Client: The target is the L25 domain of a bacterial large ribosomal subunit protein, bL25: MYMAISATVHQGLTKGQRKEWRRKGYATAVLYGKGRAPLQLLVPAHEVIQAVVQQGGKKNAVLELSIQNGSAAVYQVRVKEIQRHLTSHEPIHFDFHVQDASGTV

The starting binder is this nanobody: QVQLVESGGGVVQPGRSLRLSCAASGFTVDDYPMGWYRQAPGKQRELVAYILAGSSTARYADSVKGRFTISRDNSKNTMYLQMNSLKPEDTAVYYCARYEDLLDGADYWGQGTQVTVSS

Folding the sequences together gives this model.
């Protein structure tokens, strides 16, 4: 069962904007892979972490990202990297690699 | 030597409460993220709750949110799961787990304690 996570595309954020989103529980992310242009995203950080924990760690986790702004695009992704704040250890950025519908495993 | 020993399971009626304990030895519970999982017969083991190292910050599976509470008592080196408003769907073997890093999966598990919720 995939853990569905709402994601919002953005076109770049200032330092102040990123700080404000983090206060609301969001982290930035990038979605890339399979020759497609990268997407810059905002995601609910702790929902991503909970999904990774549920599935036994990032090496095992496959997440479903549902893009909320625009068409109802859905991506199956793996978590490639998680950057955390140096002192708080809160997740601040995720690298998602597409595991597209063609069945890449 | 890292060991985790669960206790507090039993047979209870729906709507009742139980508190599970996870006694730890070989490490300090506050230094590691820790969690509770459960496995019902014929089902995959599922996350119930986890708690961050050095913090009271916890996360819960949607199916238990508002009913279950994970906590630590550092003076007893023990993690707890308070389970309120129990339902038959909560019937499972409950396991405590320790993580080195939440993102790499659990590295140590207890033996499990049975919780049965039935009329």
């Amino acid at each position: 069962m995939y853990m569905a996570i709402s994601a919002t595309v953005h076109q770049g954020l200032t330092k102040g904007q990123r700080k404000e989103w983090r206060r609301k529980g969001y982290a930035t992310a990038v979605l890339y892979g399979k020759g497609r242009a990268p997407l810059q995203l905002l995601v609910p950080a702790h929902e991503v972490i909970q999904a990774v924990v549920q599935q036994g760690g990032k090496k095992n986790a496959v997440l479903e990202l549902s893009i909320q702004n625009g068409s109802a695009a859905v991506y199956q992704v793996r978590v490639k990297e998680i950057q955390r704040h140096l002192t708080s250890h809160e997740p601040i950025h995720f690298d998602f690699h597409v595991q597209d519908a063609s069945g890449t495993v | 030597q890292v060991q985790l020993v669960e206790s507090g399971g039993g047979v209870v009626q729906p709507g009742r409460s139980l508190r599970l304990s996870c006694a730890a030895s070989g490490f300090t519970v506050d230094d590691y993220p820790m969690g509770w999982y459960r496995q019902a017969p014929g089902k995959q083991r599922e996350l119930v709750a986890y708690i961050l190292a050095g913090s009271s910050t916890a996360r819960y599976a949607d199916s238990v949110k508002g009913r279950f509470t994970i906590s630590r008592d550092n003076s007893k080196n023990t993690m707890y799961l308070q389970m309120n408003s129990l339902k038959p769907e909560d019937t499972a073997v409950y396991y405590c787990a320790r993580y080195e890093d939440l993102l790499d999966g659990a590295d140590y598990w207890g033996q499990g304690t049975q919780v049965t919720v039935s009329s």

How does it sit on the target?

Consultant: With each chain numbered sequentially, the binder's CDR3 lays Tyr99 and Leu102 against target Val53, and its Asp101 forms a salt bridge with target Arg84. Binder Leu103 lies among target Ile49, Val52, Ile82 and Arg84, pairing backbones with Lys58. In CDR2, Tyr50 rests on target Gln50 and Val53, while Arg59 hydrogen-bonds to target His46. Framework Leu47 and Tyr60 also meet the helix carrying those three residues.

All structures and binding effects here are computed estimates that experiments would have to confirm.

Client: In the first trial, does binding get worse or better with G105L?

Consultant: Much worse, most likely. Gly105 in CDR3 only grazes the target loop at Gly56 and Gly57, and with leucine no reliable pose emerges. This CDR3 may need glycine's small size or flexibility. The starting design remains the reference, meaning the best so far.

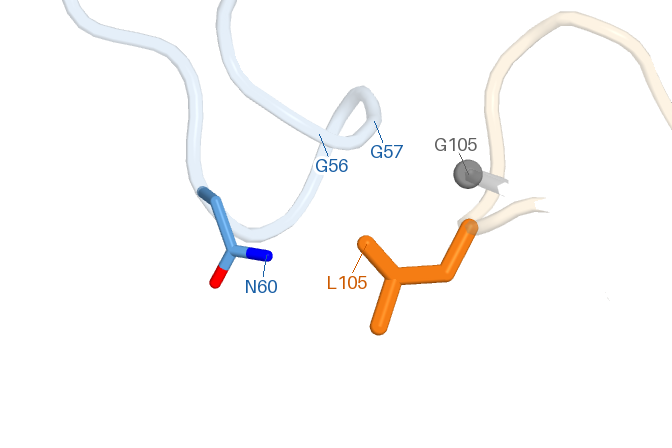
G105L near target Gly56, Gly57 and Asn60, with the old side chain gray, the new one orange and target residues blue. In every panel, a dashed line is a polar contact in that particular model; the description keeps to bonds found in a majority of the models.

Client: Assume L103W is introduced. Is binding predicted to drop?

Consultant: No, it's predicted to rise. Tryptophan keeps leucine's contacts and also reaches target Val48, Pro91 and Phe94, so its broad ring probably fills the hydrophobic pocket between helix and strands more completely. Binder Asp104 gains a salt bridge with target Lys58, while binder Arg59 loses its hydrogen bond. This becomes the reference.

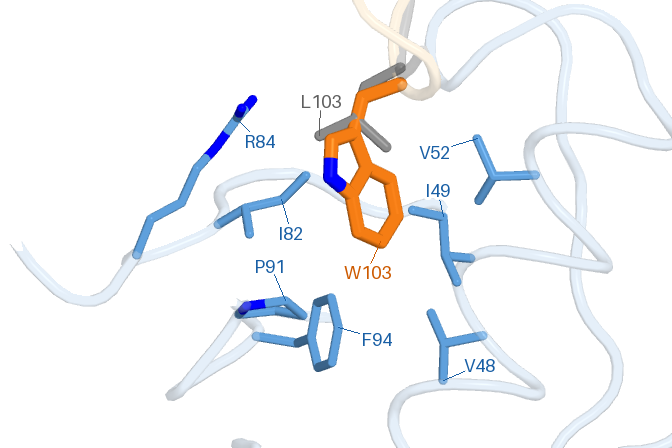
L103W among target Val48, Ile49, Val52, Ile82, Pro91 and Phe94.

Client: Describe the change in predicted affinity from G105L on this new reference.

Consultant: Predicted affinity falls sharply. Glycine's light touch on the target loop again gives way to an uncertain pose, so binder Trp103 does not offset this substitution.

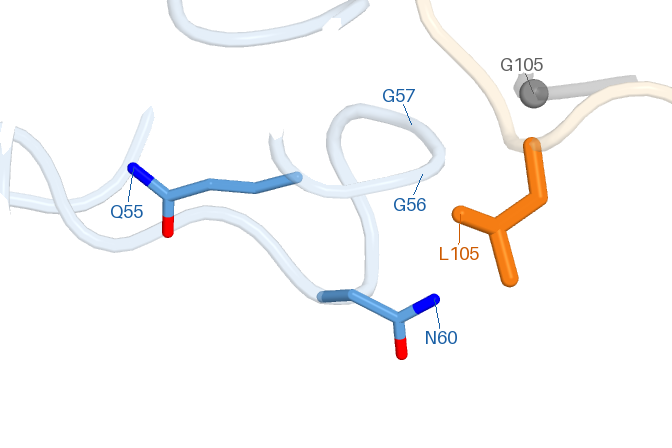
G105L laid onto the earlier design's pose, near target Gln55, Gly56, Gly57 and Asn60.

Client: Verdict on Y99Q?

Consultant: Strongly detrimental, by prediction. Binder Tyr99 leans on target Val53, and the glutamine variant cannot be placed with confidence. A flexible polar amide is probably a poor replacement for a ring covering that nonpolar side chain.

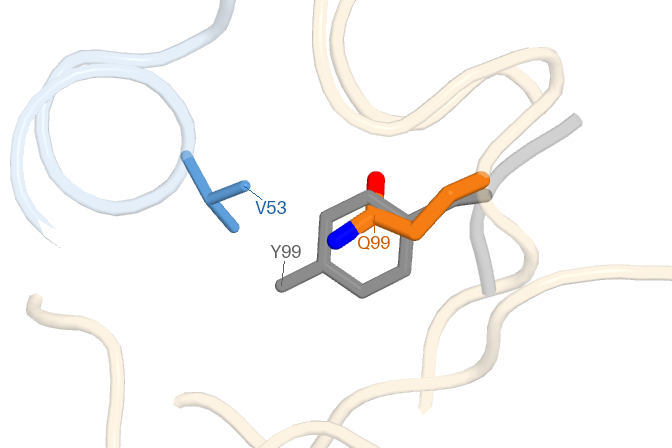
Y99Q beside target Val53.

Client: Does binding get worse or better with L102F and D104S together?

Consultant: Far worse, the prediction says. In the reference, binder Leu102 touches target Ile49 and Val53, and binder Asp104 pairs with target Lys58. The variant has no dependable pose. Phenylalanine may crowd the helix, and serine cannot form a salt bridge, but this trial doesn't separate the effects.

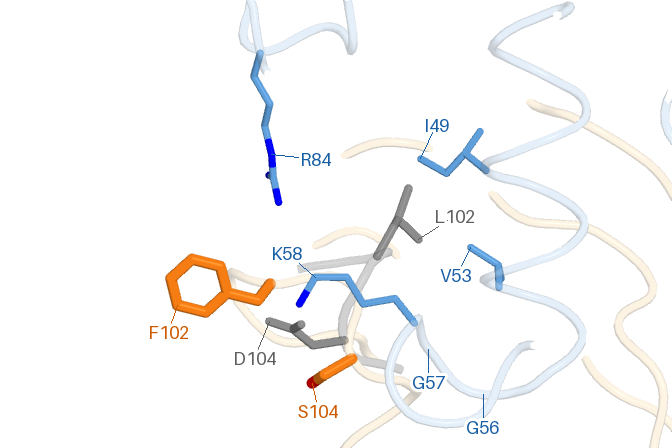
L102F and D104S laid onto the earlier design's pose, near target Ile49, Val53, Lys58 and Arg84.

Client: Assume Y99I and W103V are introduced. Is binding predicted to drop?

Consultant: Yes, it's predicted to drop steeply. The binder gives up both the ring on target Val53 and the ring in the pocket, and no convincing pose remains. The smaller, branched replacements plausibly lack the reach, though neither can be blamed individually.

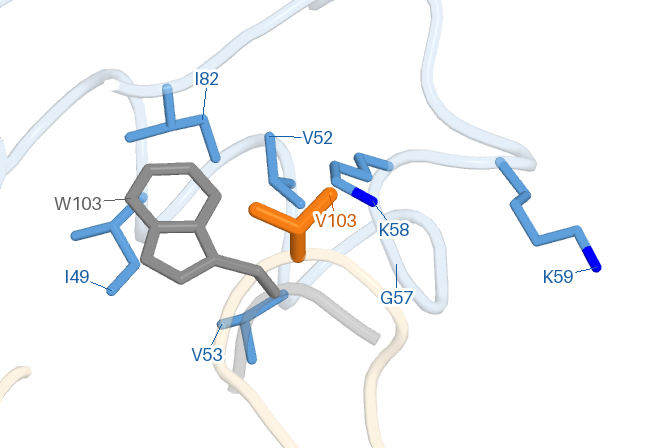
W103V laid onto the earlier design's pose, near target Ile49, Val52, Lys58 and Ile82.

Client: How does predicted affinity change with R59T and D101Y?

Consultant: It falls a long way. Binder residue 59 shifts from target His46 to Gln50. Binder Tyr101 lies against target Arg84 and hydrogen-bonds to it, but lacks aspartate's complementary charge. Framework Tyr37 and Tyr60 also lose hydrogen bonds to the target helix. Losing the salt bridge may matter, but either substitution could be responsible.

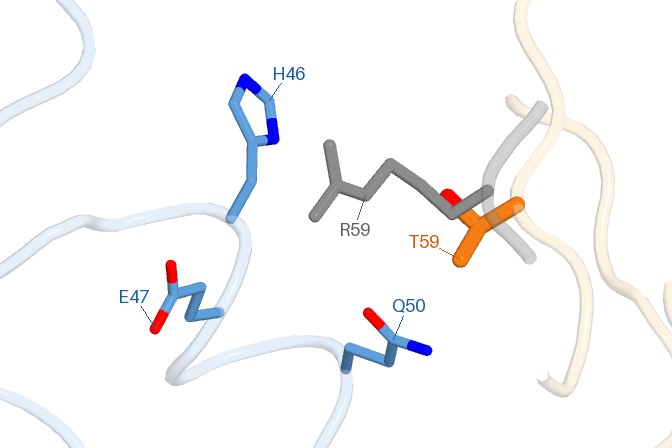
R59T beside target His46, Glu47 and Gln50.

Client: Verdict on R59T with G105L?

Consultant: Predicted to be highly detrimental. The reference has binder Arg59 against target His46 and binder Gly105 skimming the loop, whereas the variant's placement is unresolved. G105L alone does the same on this reference, so the trial says little about threonine.

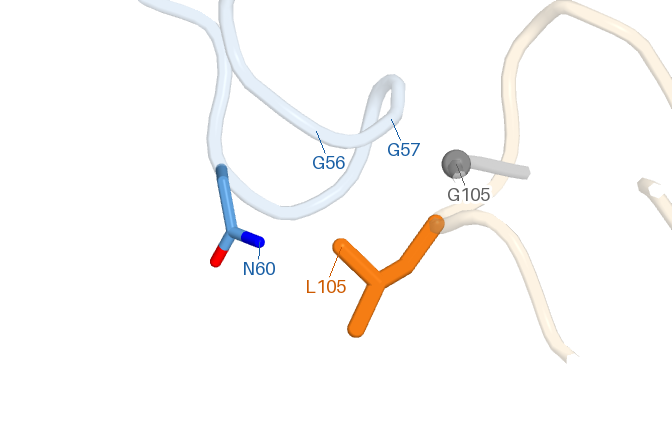
G105L near target Gly56, Gly57 and Asn60.

Client: Is binding worse or better with D30S and L102I?

Consultant: Better, most likely. Position 30 in CDR1 makes no lasting target contact with either side chain. Binder Ile102 keeps leucine's contact with target Val53 but not Ile49, which binder Tyr50 now touches. Framework Tyr37 loses its hydrogen bond to the target backbone. Isoleucine's branching may reshuffle the packing favorably, but the contacts don't establish which substitution helps. Both enter the reference.

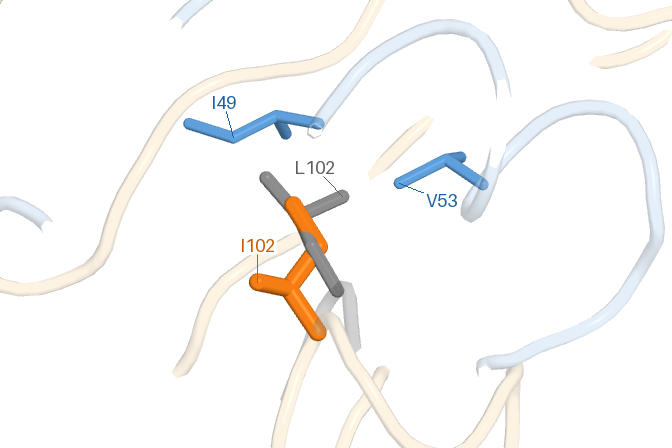
L102I beside target Ile49 and Val53.

Client: Suppose R59S is introduced. Is binding predicted to drop?

Consultant: No, it's expected to rise. Like arginine, serine touches target His46, and it adds a hydrogen bond to target Gln50. Framework Arg45 and Leu47 gain backbone hydrogen bonds to target Gln54. A short polar side chain may let this face of the binder settle against the helix. Ser59 is carried forward.

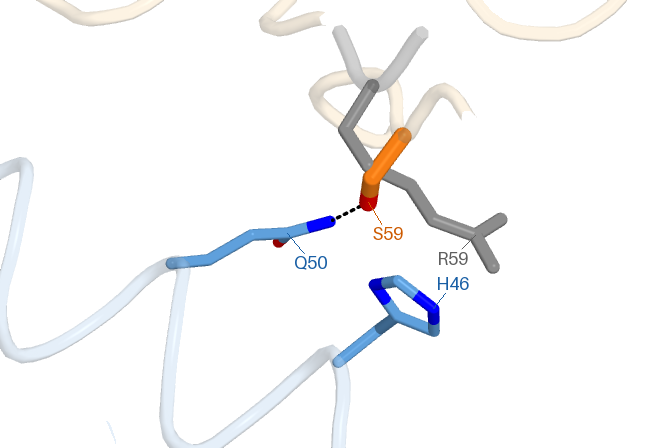
R59S beside target His46 and Gln50.

Client: Describe what G105L does to predicted affinity with Ser59 in place.

Consultant: Predicted affinity falls. Leucine now rests on target Gly56, which glycine only brushes, and binder Thr57 gains contact with target Glu90. These added contacts don't explain the decline; strain in CDR3 is one possibility.

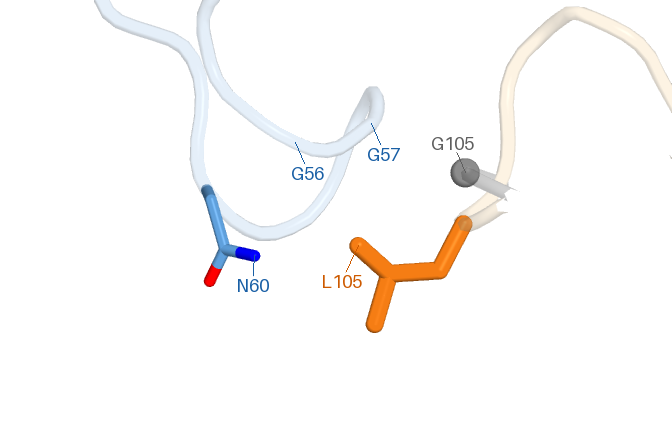
G105L with target Gly56, Gly57 and Asn60.

Client: Verdict on W103L?

Consultant: Very detrimental, as computed. Leucine keeps the backbone hydrogen bond with target Lys58 but no longer reaches target Val48, Pro91 or Phe94, and binder Tyr50 loses contact with target His46. The pocket is presumably left underfilled.

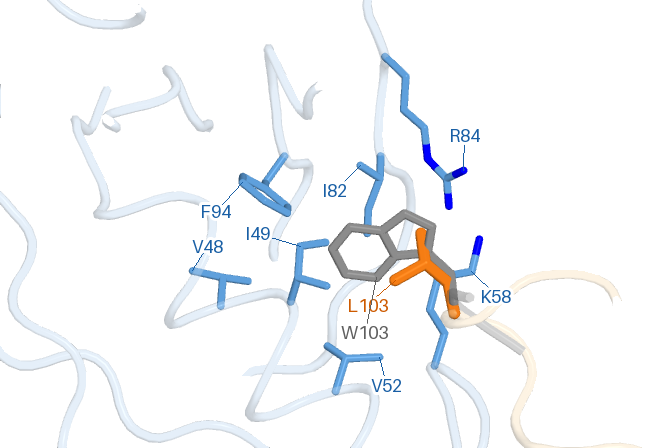
W103L among target Val48, Ile49, Val52, Ile82 and Phe94.

Client: Does binding get worse or better with S59R plus W103L?

Consultant: Much worse, most likely. Binder Arg59 hydrogen-bonds to target His46, replacing serine's bond to Gln50, and binder Tyr50 loses its hold on that histidine. Binder Leu103 retains only target Ile49, Ile82 and Arg84 as packing partners. Each substitution undoes an earlier gain, so both may contribute.

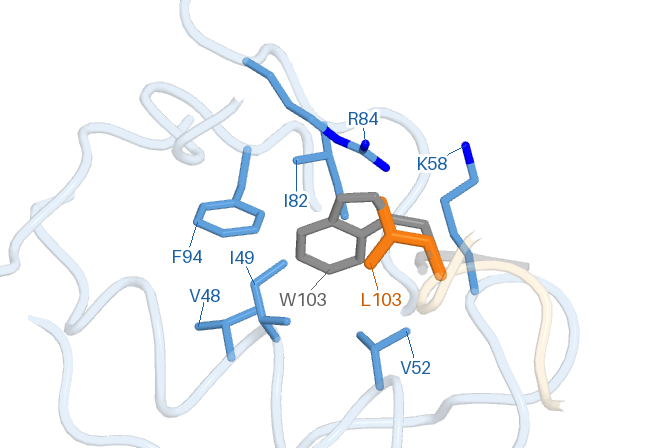
W103L with target Ile49, Val52, Lys58, Ile82, Arg84 and Phe94.

Client: Assume G105L and A106P are introduced together. Is binding predicted to drop?

Consultant: No, it's predicted to rise. Binder Leu105 turns a glancing touch into packing against target Gly56, while neither alanine nor proline at 106 makes steady contact. Binder Tyr50 gains packing on target Gln50 and a hydrogen bond to its backbone, although the framework's backbone bonds to target Gln54 disappear.

G105L alone does worse on the same reference, so adding proline makes the difference, perhaps by holding CDR3 in a shape that accommodates leucine. Proline alone is untested. Both join the reference.

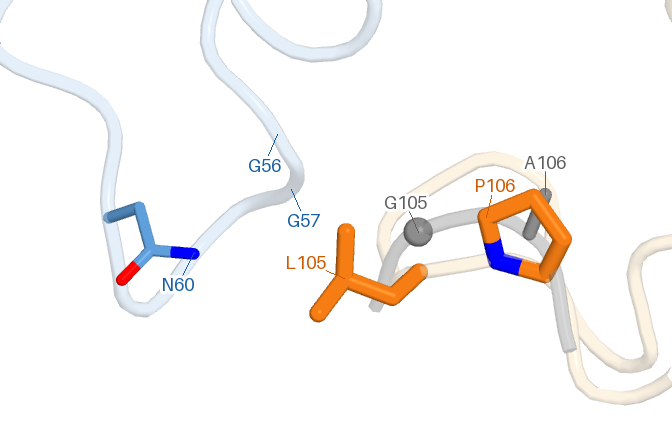
G105L and A106P near target Gly56, Gly57 and Asn60.

Client: Describe the change in predicted affinity from Y50T.

Consultant: It falls heavily. Binder Tyr50 spans target Ile49, Gln50 and Val53 and hydrogen-bonds to the helix backbone, whereas threonine scarcely reaches Val53. It still has a hydroxyl, but apparently lacks the length and flat surface this position needs.

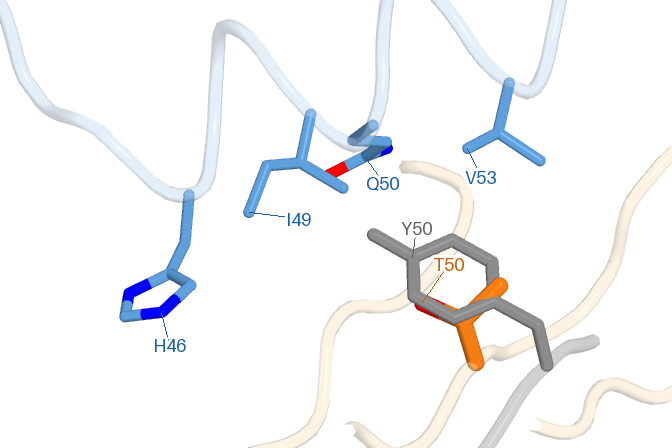
Y50T beside target His46, Ile49, Gln50 and Val53.

Client: Verdict on Y99R with L105V?

Consultant: Strongly detrimental in the prediction. Binder Arg99 keeps tyrosine's contact with target Val53 and adds hydrogen bonds to the backbone of Val53 and Gly56. Valine still touches target Gly56, but binder Ile102 loses target Ile49. The cost of partly burying a charge may outweigh the new bonds, though valine's share is unknown.

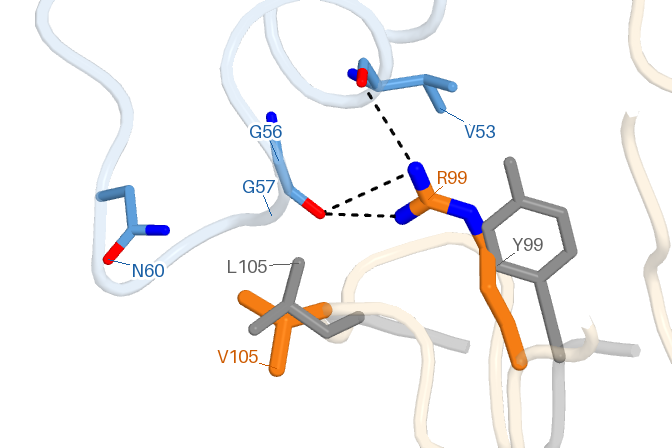
Y99R and L105V near target Val53, Gly56, Gly57 and Asn60.

Client: Is binding worse or better with I102V?

Consultant: Worse, most likely. Binder Ile102 sits against target Ile49 and Val53 in the current reference, and valine only skims them. Removing a single carbon probably loosens the hydrophobic fit.

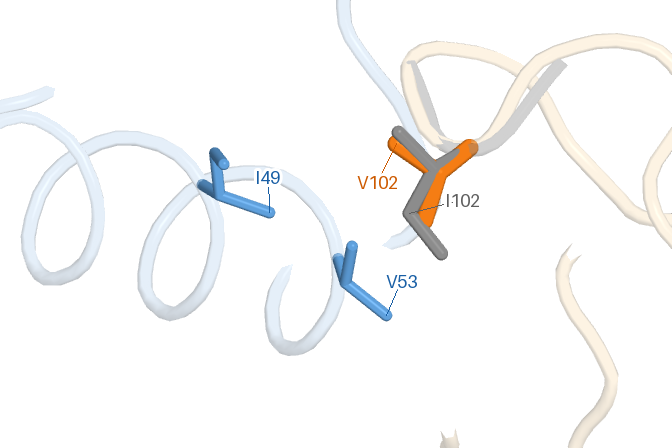
I102V beside target Ile49 and Val53.

Client: Assume W103L is made in this reference. Is binding predicted to drop?

Consultant: Yes, a large drop is predicted. Leucine holds the backbone bond to target Lys58 and packs against that residue, but loses target Val48, Pro91 and Phe94. Even with its neighbors changed, this position seems to need the larger ring.

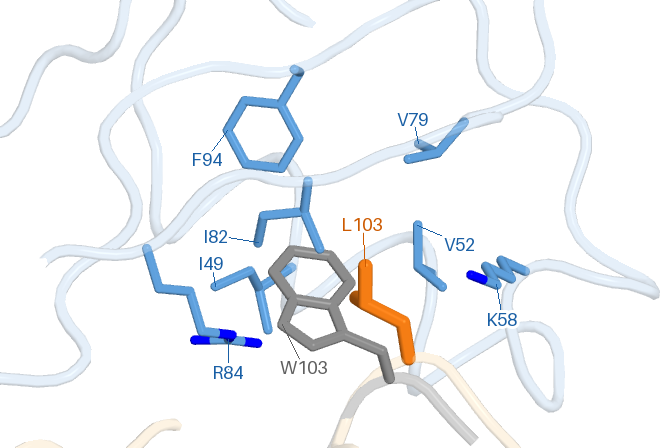
W103L among target Ile49, Val52, Lys58, Val79, Ile82 and Phe94.

Client: Which design is best overall?

Consultant: The one carrying D30S, R59S, L102I, L103W, G105L and A106P: QVQLVESGGGVVQPGRSLRLSCAASGFTVSDYPMGWYRQAPGKQRELVAYILAGSSTASYADSVKGRFTISRDNSKNTMYLQMNSLKPEDTAVYYCARYEDIWDLPDYWGQGTQVTVSS

It is predicted to bind far better than the start, with a confidently modelled interface.

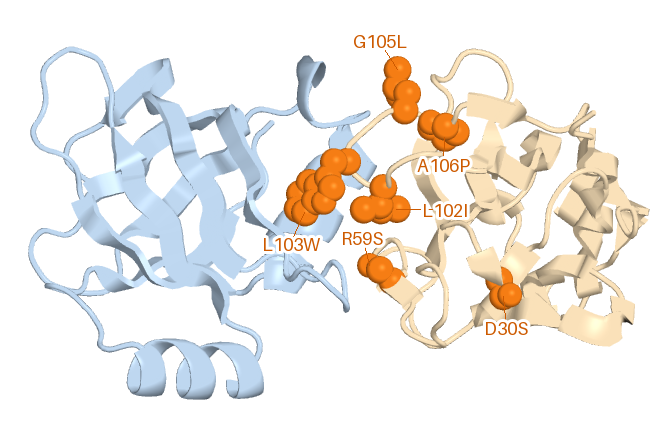
The whole final complex, with the target pale blue, the binder pale orange and side chains that differ from the start as orange spheres.

Client: What does this target want from a binder?

Consultant: The predictions favor close hydrophobic coverage of the target helix around Ile49 and Val53, and of the pocket beside it. Binder position 103 does best with tryptophan, which reaches target Val48, Pro91 and Phe94 while its backbone pairs with Lys58. Tyrosines at binder positions 50 and 99 cover the helix, supported by isoleucine at 102 and framework Leu47.

Around that core, they favor a small polar serine at binder position 59 and are consistent with keeping an acidic residue at 101, opposite target Arg84. Leucine at binder position 105 is favored only alongside proline at 106. Binder Ser30 has no separately shown benefit.

They argue against shrinking binder residues 50, 102 or 103 and against giving up the ring at 99. Extra contacts alone are a poor guide, since a variant can gain packing or hydrogen bonds and still lose predicted affinity.